# A nanobody against the formate dehydrogenase F4B subunit from Hyphomicrobiales

Target: MSSDDAEADAFLAFVERIASFDTRLSQLQAAILAAAHLDLAHDTRSFANKLGVSHALVLRELTELEMLGDLLAITRRDARTLRTHYELTADGKRLLTGPSEA

Starting nanobody, numbered sequentially: EVQLLESGGGLVQPGGSLRLSCAASGFDFGDFAMSWVRQAPGKGPEWVSGINADGSNTYYARSVEGRFTISRDNSKNTLYLQMNSLRAEDTAVYYCAKTLLLLRRSIHYWILHRGQGTLVTVSS

The predicted pose of the binder on its target:
Amino acid sequence: MSSDDAEADAFLAFVERIASFDTRLSQLQAAILAAAHLDLAHDTRSFANKLGVSHALVLRELTELEMLGDLLAITRRDARTLRTHYELTADGKRLLTGPSEA
Amino acid sequence: EVQLLESGGGLVQPGGSLRLSCAASGFDFGDFAMSWVRQAPGKGPEWVSGINADGSNTYYARSVEGRFTISRDNSKNTLYLQMNSLRAEDTAVYYCAKTLLLLRRSIHYWILHRGQGTLVTVSS
């Protein structure tokens, strides 16, 4: 199994896990968090390209994700393209580890 | 409510052509990648082709590359699959799917919603 295949499998597993644990999140928002955790994407354009979704959709979902709480920190915005760079906060990382043996 | 309605299936001779259509409603069609997935009798699902949200990139399974062409018309909320040079092994139910694609060295896909399917039978 190539490193790409292993990362893709891990990505899907994390998205499913997050979506099952936090019903406030859309599946795409869970995917944004999972991709950041796995270093697959740390900005809205890279995420959109890798998942085949529109950049406008990713921007909208990120805004809603920000409104839910302190799961992501914005690190940079490009004013011309709106490409937005982000990373997980401590709370975001805790969500991704989830309850395992609570 | 997401609805995906496939049409265009039927019986065709080997070497023939069919064009499948999928009418989408209940979501912002132009925001999502779309795929065709098929399931032959007695086999598991097989991803056939995918297309990104704006239609600028298309992807194909090796078994169909060069014979099938995926396209979309976002103004009509419609996905298409042009199938040429059909073979008996292309016989399957073909499903339109709203998908996320993970586009790296390998193609990985994740079905968000799938239609009811349209049957394609390739037989003499």
């Amino acid at each position: 199994m190539s490193s790409d295949d292993a990362e893709a499998d891990a990505f899907l597993a994390f998205v499913e896990r997050i979506a099952s644990f936090d019903t406030r999140l859309s599946q795409l928002q869970a995917a944004i968090l999972a991709a950041a955790h796995l270093d697959l994407a740390h900005d809205t354009r890279s995420f959109a390209n890798k998942l085949g979704v529109s950049h406008a959709l990713v921007l909208r979902e990120l805004t809603e994700l920000e409104m839910l709480g302190d799961l992501l920190a914005i690190t940079r915005r490009d004013a011309r393209t709106l490409r937005t760079h982000y990373e997980l906060t401590a709370d975001g990382k805790r969500l991704l580890t989830g309850p395992s043996e609570a | 409510e997401v609805q995906l309605l496939e049409s265009g299936g039927g019986l065709v001779q080997p070497g023939g052509s069919l064009r499948l259509s999928c009418a989408a409603s209940g979501f912002d069609f132009g925001d999502f990648a779309m795929s065709w997935v098929r399931q032959a009798p007695g086999k598991g699902p097989e991803w056939v082709s995918g297309i990104n949200a704006d239609g600028s990139n298309t992807y194909y399974a090796r078994s169909v590359e060069g014979r099938f062409t995926i396209s979309r018309d976002n103004s009509k909320n419609t996905l298409y699959l042009q199938m040429n040079s059909l073979r008996a092994e292309d016989t399957a139910v073909y499903y339109c799917a709203k998908t996320l694609l993970l586009l790296r060295r390998s193609i990985h896909y994740w079905i968000l919603h799938r239609g009811q399917g349209t049957l394609v039978t390739v037989s003499s």

All structures and binding outcomes here are computer predictions rather than measurements.

## CDR1 and the CDR3 contact with the target's N-terminal helix

Mutant 1 combines F32→V, L102→Q and S106→R. Predicted effect on affinity: strongly detrimental, with no reliable bound structure. In the starting nanobody, F32 rests on target L57 and L102 on target A8 and F11. Shrinking one and making the other polar probably weakens both hydrophobic patches.

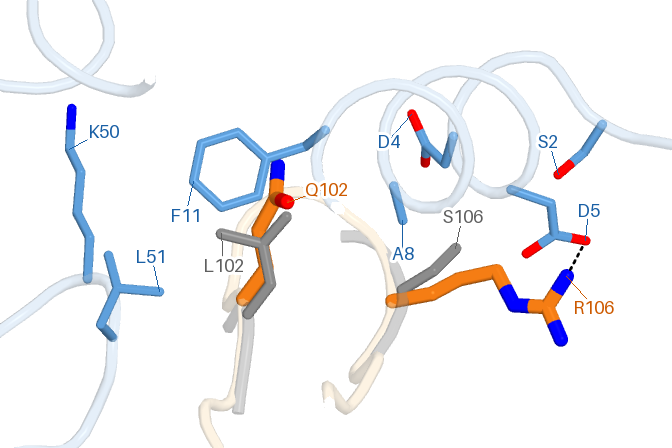
L102→Q and S106→R near target D5, A8 and F11, with old side chains gray, new ones orange and target residues blue. Throughout, dashed lines are the polar contacts of just the one model drawn; only those that persist from model to model count as bonds in the text.

Mutant 2, D28→E with W110→L, leaves the nanobody an about equally good binder in the model. The longer E28 loses the salt bridge to target R60, while L110 keeps target L12 and adds V15 and E16. Loss and gain may cancel, and the start remains the running best.

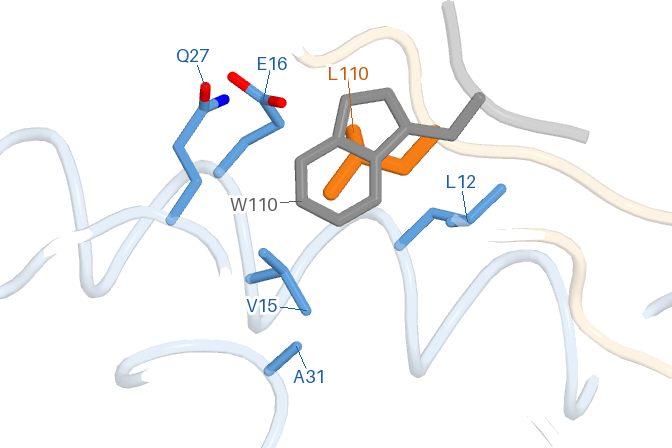
W110→L beside target L12, V15 and E16.

If D31→L and L102→F are engineered in (mutant 3), the target is expected to find the nanobody a far looser partner. No dependable pose emerges. Binder D31 hydrogen-bonds to target S54 and forms a salt bridge with target R60, and a leucine side chain can do neither.

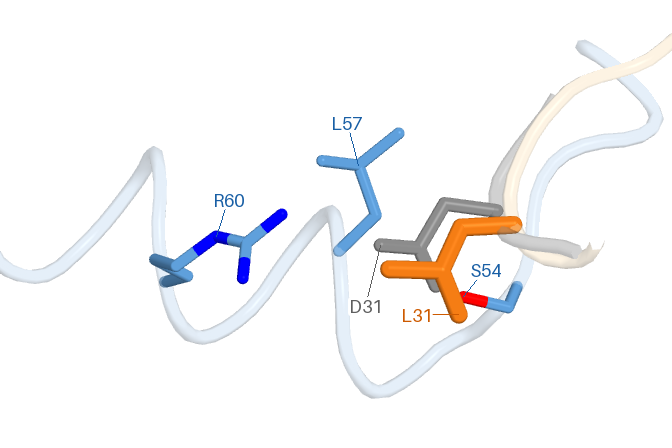
D31→L beside target S54, L57 and R60.

Mutant 4 pairs S106→R with W110→Y. Effect on affinity: essentially none expected. R106 gains a salt bridge to target D5, and Y110 keeps target L12, adds V15 and hydrogen-bonds to Q27. The added contacts bring no clear benefit, and neither swap is kept.

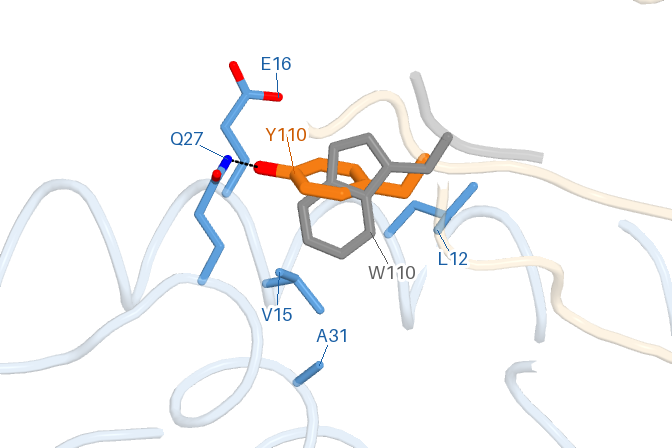
W110→Y among target L12, V15 and Q27.

Mutant 5, with G30→Q, D31→T and W110→Y, is predicted to be a much weaker binder, without a settled pose. Tyrosine at 110 is tolerated in mutant 4, so suspicion falls on CDR1. Threonine lacks the charge that D31 offers target R60, and replacing glycine may restrict the loop.

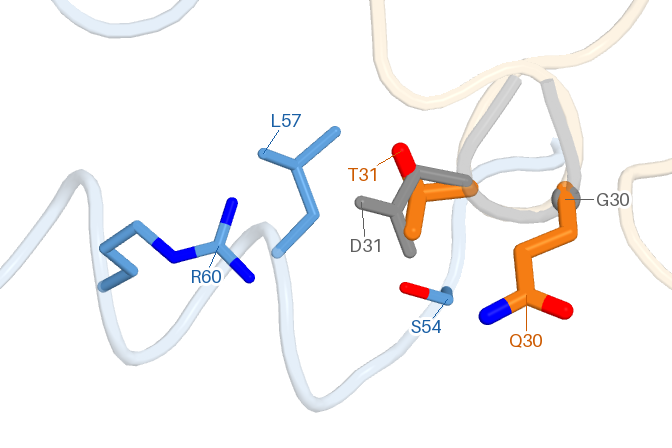
D31→T and G30→Q near target S54, L57 and R60.

## The target's G52 loop and acidic D4–E7 patch

With A33→Y, R104→L and W110→N (mutant 6), the target is predicted to meet a far looser partner, one the model cannot place reliably. Binder A33 lies against target G52 with a backbone hydrogen bond, where tyrosine may be too bulky. Leucine also cannot replace R104's salt bridges to target D4 and E7.

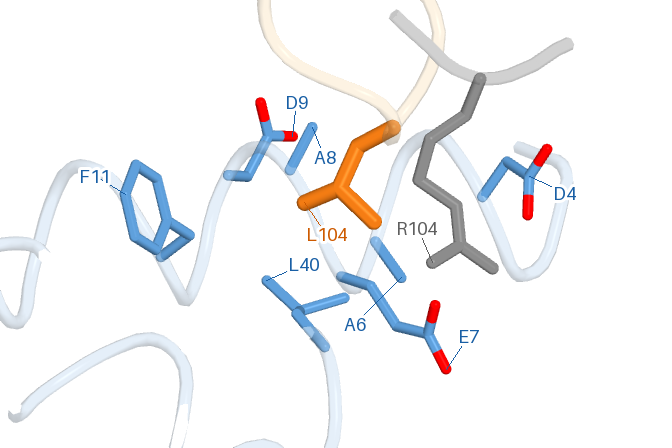
R104→L, laid onto the earlier pose, near target D4 and E7.

Mutant 7 carries A53→G and R104→H. Computed effect on affinity: strongly detrimental, with no convincing complex. Glycine removes the methyl group that meets target V53 and S54, and mostly neutral histidine is probably a poor substitute for arginine beside the acidic patch.

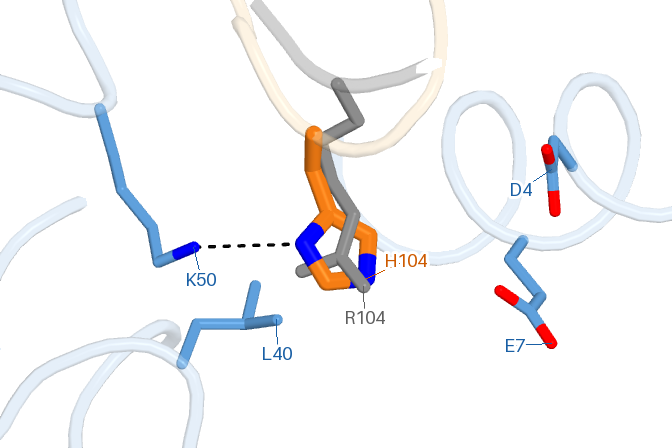
R104→H near target D4, E7 and K50.

L100→D, L101→H and R104→N (mutant 8) leave a much weaker predicted binder whose placement is uncertain. In the running best, L100 leans on target L51 and L101 hydrogen-bonds to that residue's backbone. Putting a carboxylate against a leucine is a plausible cost.

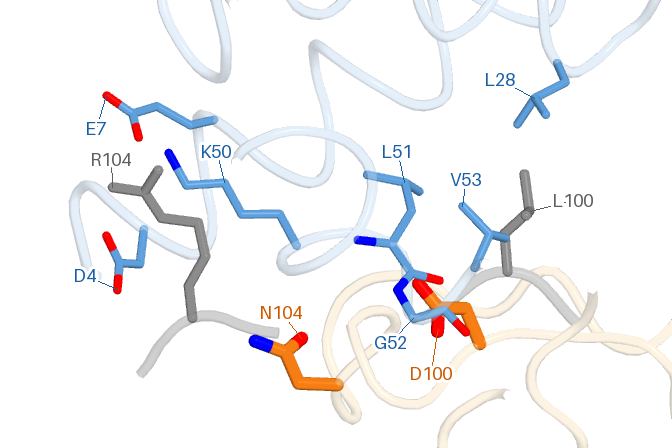
L100→D and R104→N, laid onto the earlier pose, near target D4, E7 and L51.

If F32→L, N52→E and R104→L are introduced (mutant 9), the model expects a far looser partner and finds no trustworthy pose. The original residues touch target L57, G52 and the acidic patch, respectively. Mutants 6 to 9 all replace R104, but never alone, so its importance remains an inference.

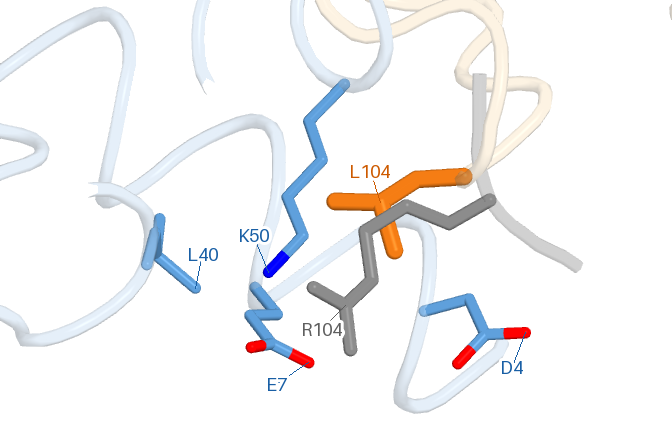
R104→L near target D4, E7 and L40.

## The hydrophobic surfaces around target F11, L51 and L57

Mutant 10 combines F32→W and L102→F. Predicted effect on affinity: beneficial, making this the running best. W32 adds target V53 to L57, and F102 extends from target A8 and F11 to E7, L40 and K50. Broader packing seems to outweigh the lost salt bridges from D28 to target R60 and from R104 to target D4. The result also points to D31→L as the likelier problem in mutant 3.

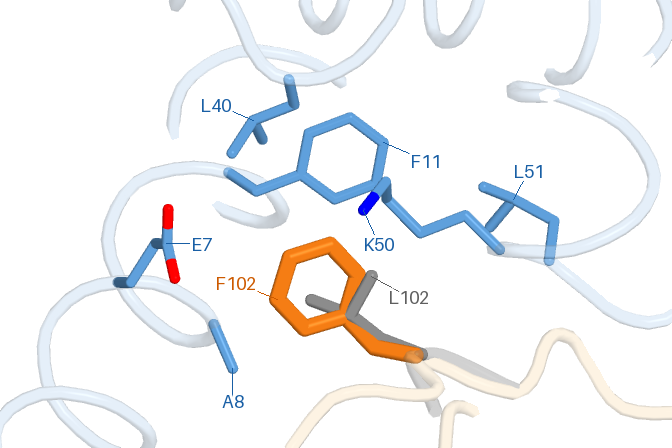
L102→F among target A8, F11, L40 and K50.

Mutant 11 adds L100→R, L101→I and R105→V, which leave the nanobody a much weaker binder in the model, with no credible docking. Like aspartate in mutant 8, arginine at 100 brings charge next to target L51. Valine may also disturb R105's contact with target D4.

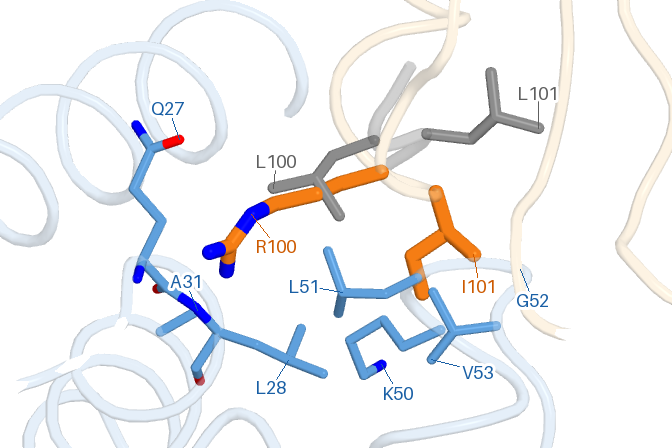
L100→R and L101→I, laid onto the earlier pose, near target L28 and L51.

If A33→L, L101→M and W110→I are built in (mutant 12), the target is predicted to gain a tighter partner, and all three carry forward. L33 stays against target G52, and I110 trades target F11 for V15 and E16 while keeping L12. M101 loses the backbone hydrogen bond to target L51 and only grazes the surface. Elsewhere, D28 regains target R60 and H108 hydrogen-bonds to target D9. No single swap can claim the gain.

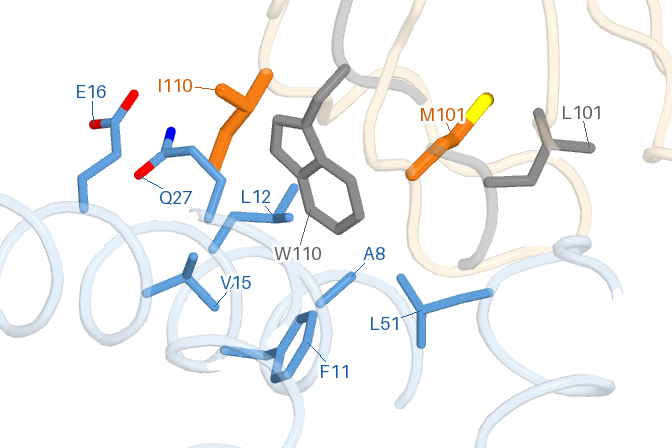
W110→I and L101→M with target L12, V15, E16 and L51.

## CDR3 along target K50, E16 and Q27

Mutant 13 carries G30→Y, M101→Q and L112→W. Expected effect on affinity: strongly detrimental. Q101 gains hydrogen bonds to target N49 and L51, and W112 spreads from target Q27 to L12 and V15, while Y30 finds no stable contact. However, the pose shifts, and binder N52 and A53 lose contacts with target G52 and V53. That CDR2 grip may matter more than the additions.

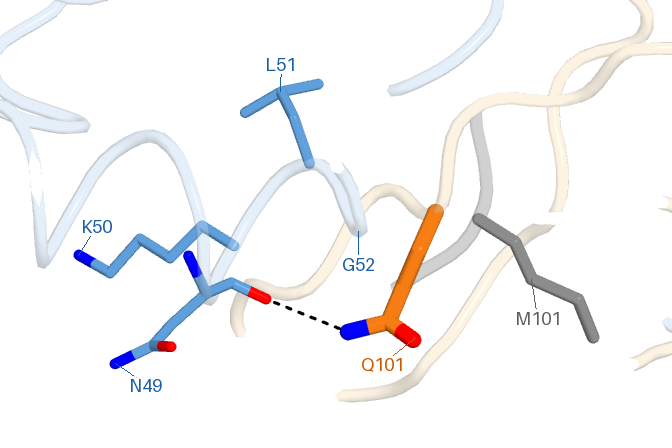
M101→Q near target N49, L51 and G52, with the old binder laid onto the new pose.

L103→F and I110→Y (mutant 14) leave a weaker predicted binder. F103 still lies on target K50 and L51 but loses the backbone hydrogen bond to K50. Y110 hydrogen-bonds to target Q27 and gives up L12 and V15. Either swap could be responsible.

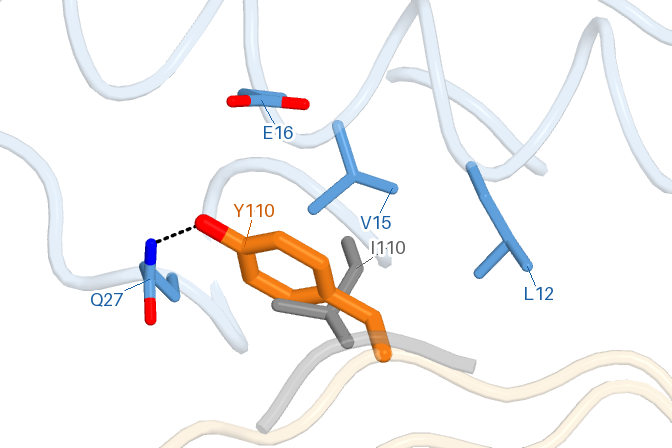
I110→Y beside target L12, V15, E16 and Q27.

With W32→F, F102→L and I110→L (mutant 15), the target is expected to find a tighter partner, which becomes the running best. Positions 32 and 102 return to their starting residues, and all three side chains touch less of the target, so their packing does not explain the gain. The loops may seat better, since L33 gains a backbone hydrogen bond to target G52 and S106 hydrogen-bonds to target D5.

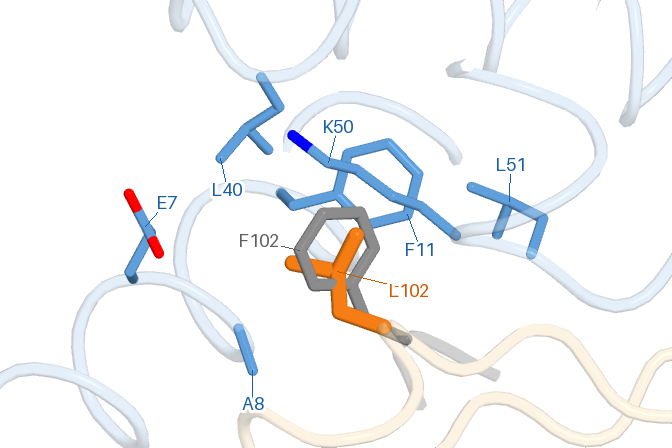
F102→L among target A8, F11 and L40.

Mutant 16 combines L103→D, L110→E and L112→F. Modelled effect on affinity: strongly detrimental, with no well-defined complex. Aspartate replaces a leucine that covers target K50 and L51, and glutamate at 110 would face target E16. Lost packing and charge repulsion are both plausible causes.

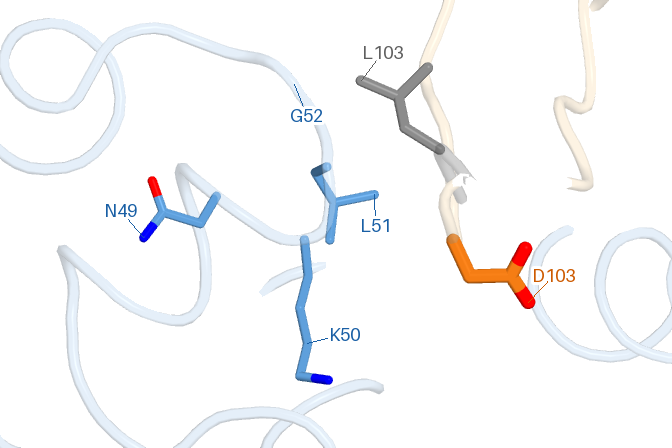
L103→D beside target K50 and L51.

M101→L and L110→Y (mutant 17) leave the nanobody a much weaker binder by prediction. Position 101 only brushes the target either way, and Y110 adds target V15 and a hydrogen bond to Q27. Meanwhile L102 leaves target L40, and L103 loses its packing and backbone bond with target K50. Mutant 14 loses the same bond, which suggests that it matters.

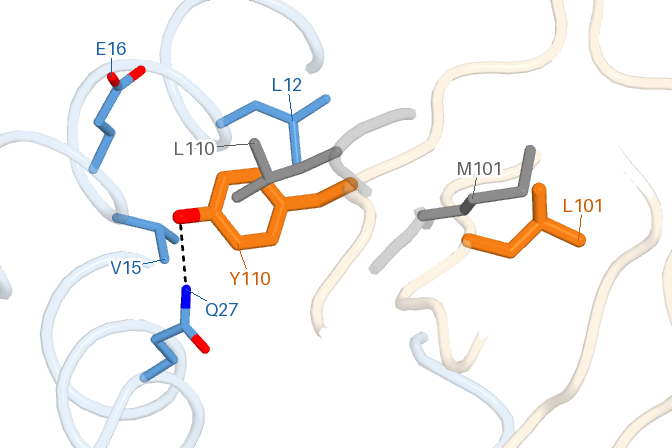
L110→Y and M101→L, with target V15, E16 and Q27.

## The contacts at target G52, D5 and D9

If N52→L and H108→N are engineered in (mutant 18), the target is predicted to find a far looser partner. N108 keeps a hydrogen bond to target D9 and adds one to the backbone of D5, but lacks histidine's packing on both. L52 draws back from target G52, L33 loses its backbone bond there, and A53 leaves target S54. As in mutant 13, a slacker hold on this loop may be the cost.

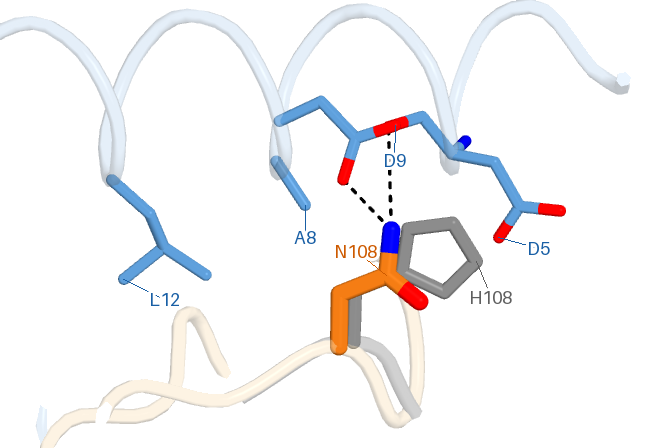
H108→N beside target D5, A8 and D9.

## The whole interface

The best design overall is mutant 15, which differs from the start by A33→L, L101→M and W110→L. It is predicted to bind far better than the start, with a confidently modelled interface.

Final sequence: EVQLLESGGGLVQPGGSLRLSCAASGFDFGDFLMSWVRQAPGKGPEWVSGINADGSNTYYARSVEGRFTISRDNSKNTLYLQMNSLRAEDTAVYYCAKTLMLLRRSIHYLILHRGQGTLVTVSS

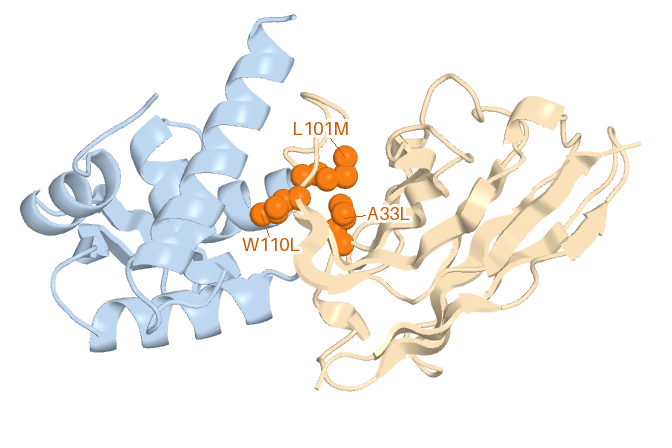
The final complex, with the target pale blue, the binder pale orange and the changed side chains as orange spheres.

The predictions favor a binder that holds the target's K50–S54 stretch through backbone hydrogen bonds from binder positions 31, 33, 53 and 103. The favored side chains there are aspartate at 31 for target S54 and R60, leucine at 33 and 103, and alanine at 53, with asparagine beside it at 52.

Hydrophobic residues suit binder position 32, against target L57, and 102, against target A8, F11 and L40, where phenylalanine and leucine respectively are large enough. Polar S106 and H108 suit target D5 and D9, and leucines at 110 and 112 rest on target E16 and Q27.

The predictions disfavor charge at binder positions 100 and 103, a polar residue at 102, replacement of D31 or R104, and new contacts gained at the expense of the backbone pairing. Because every mutant combines swaps, each of these preferences is an inference.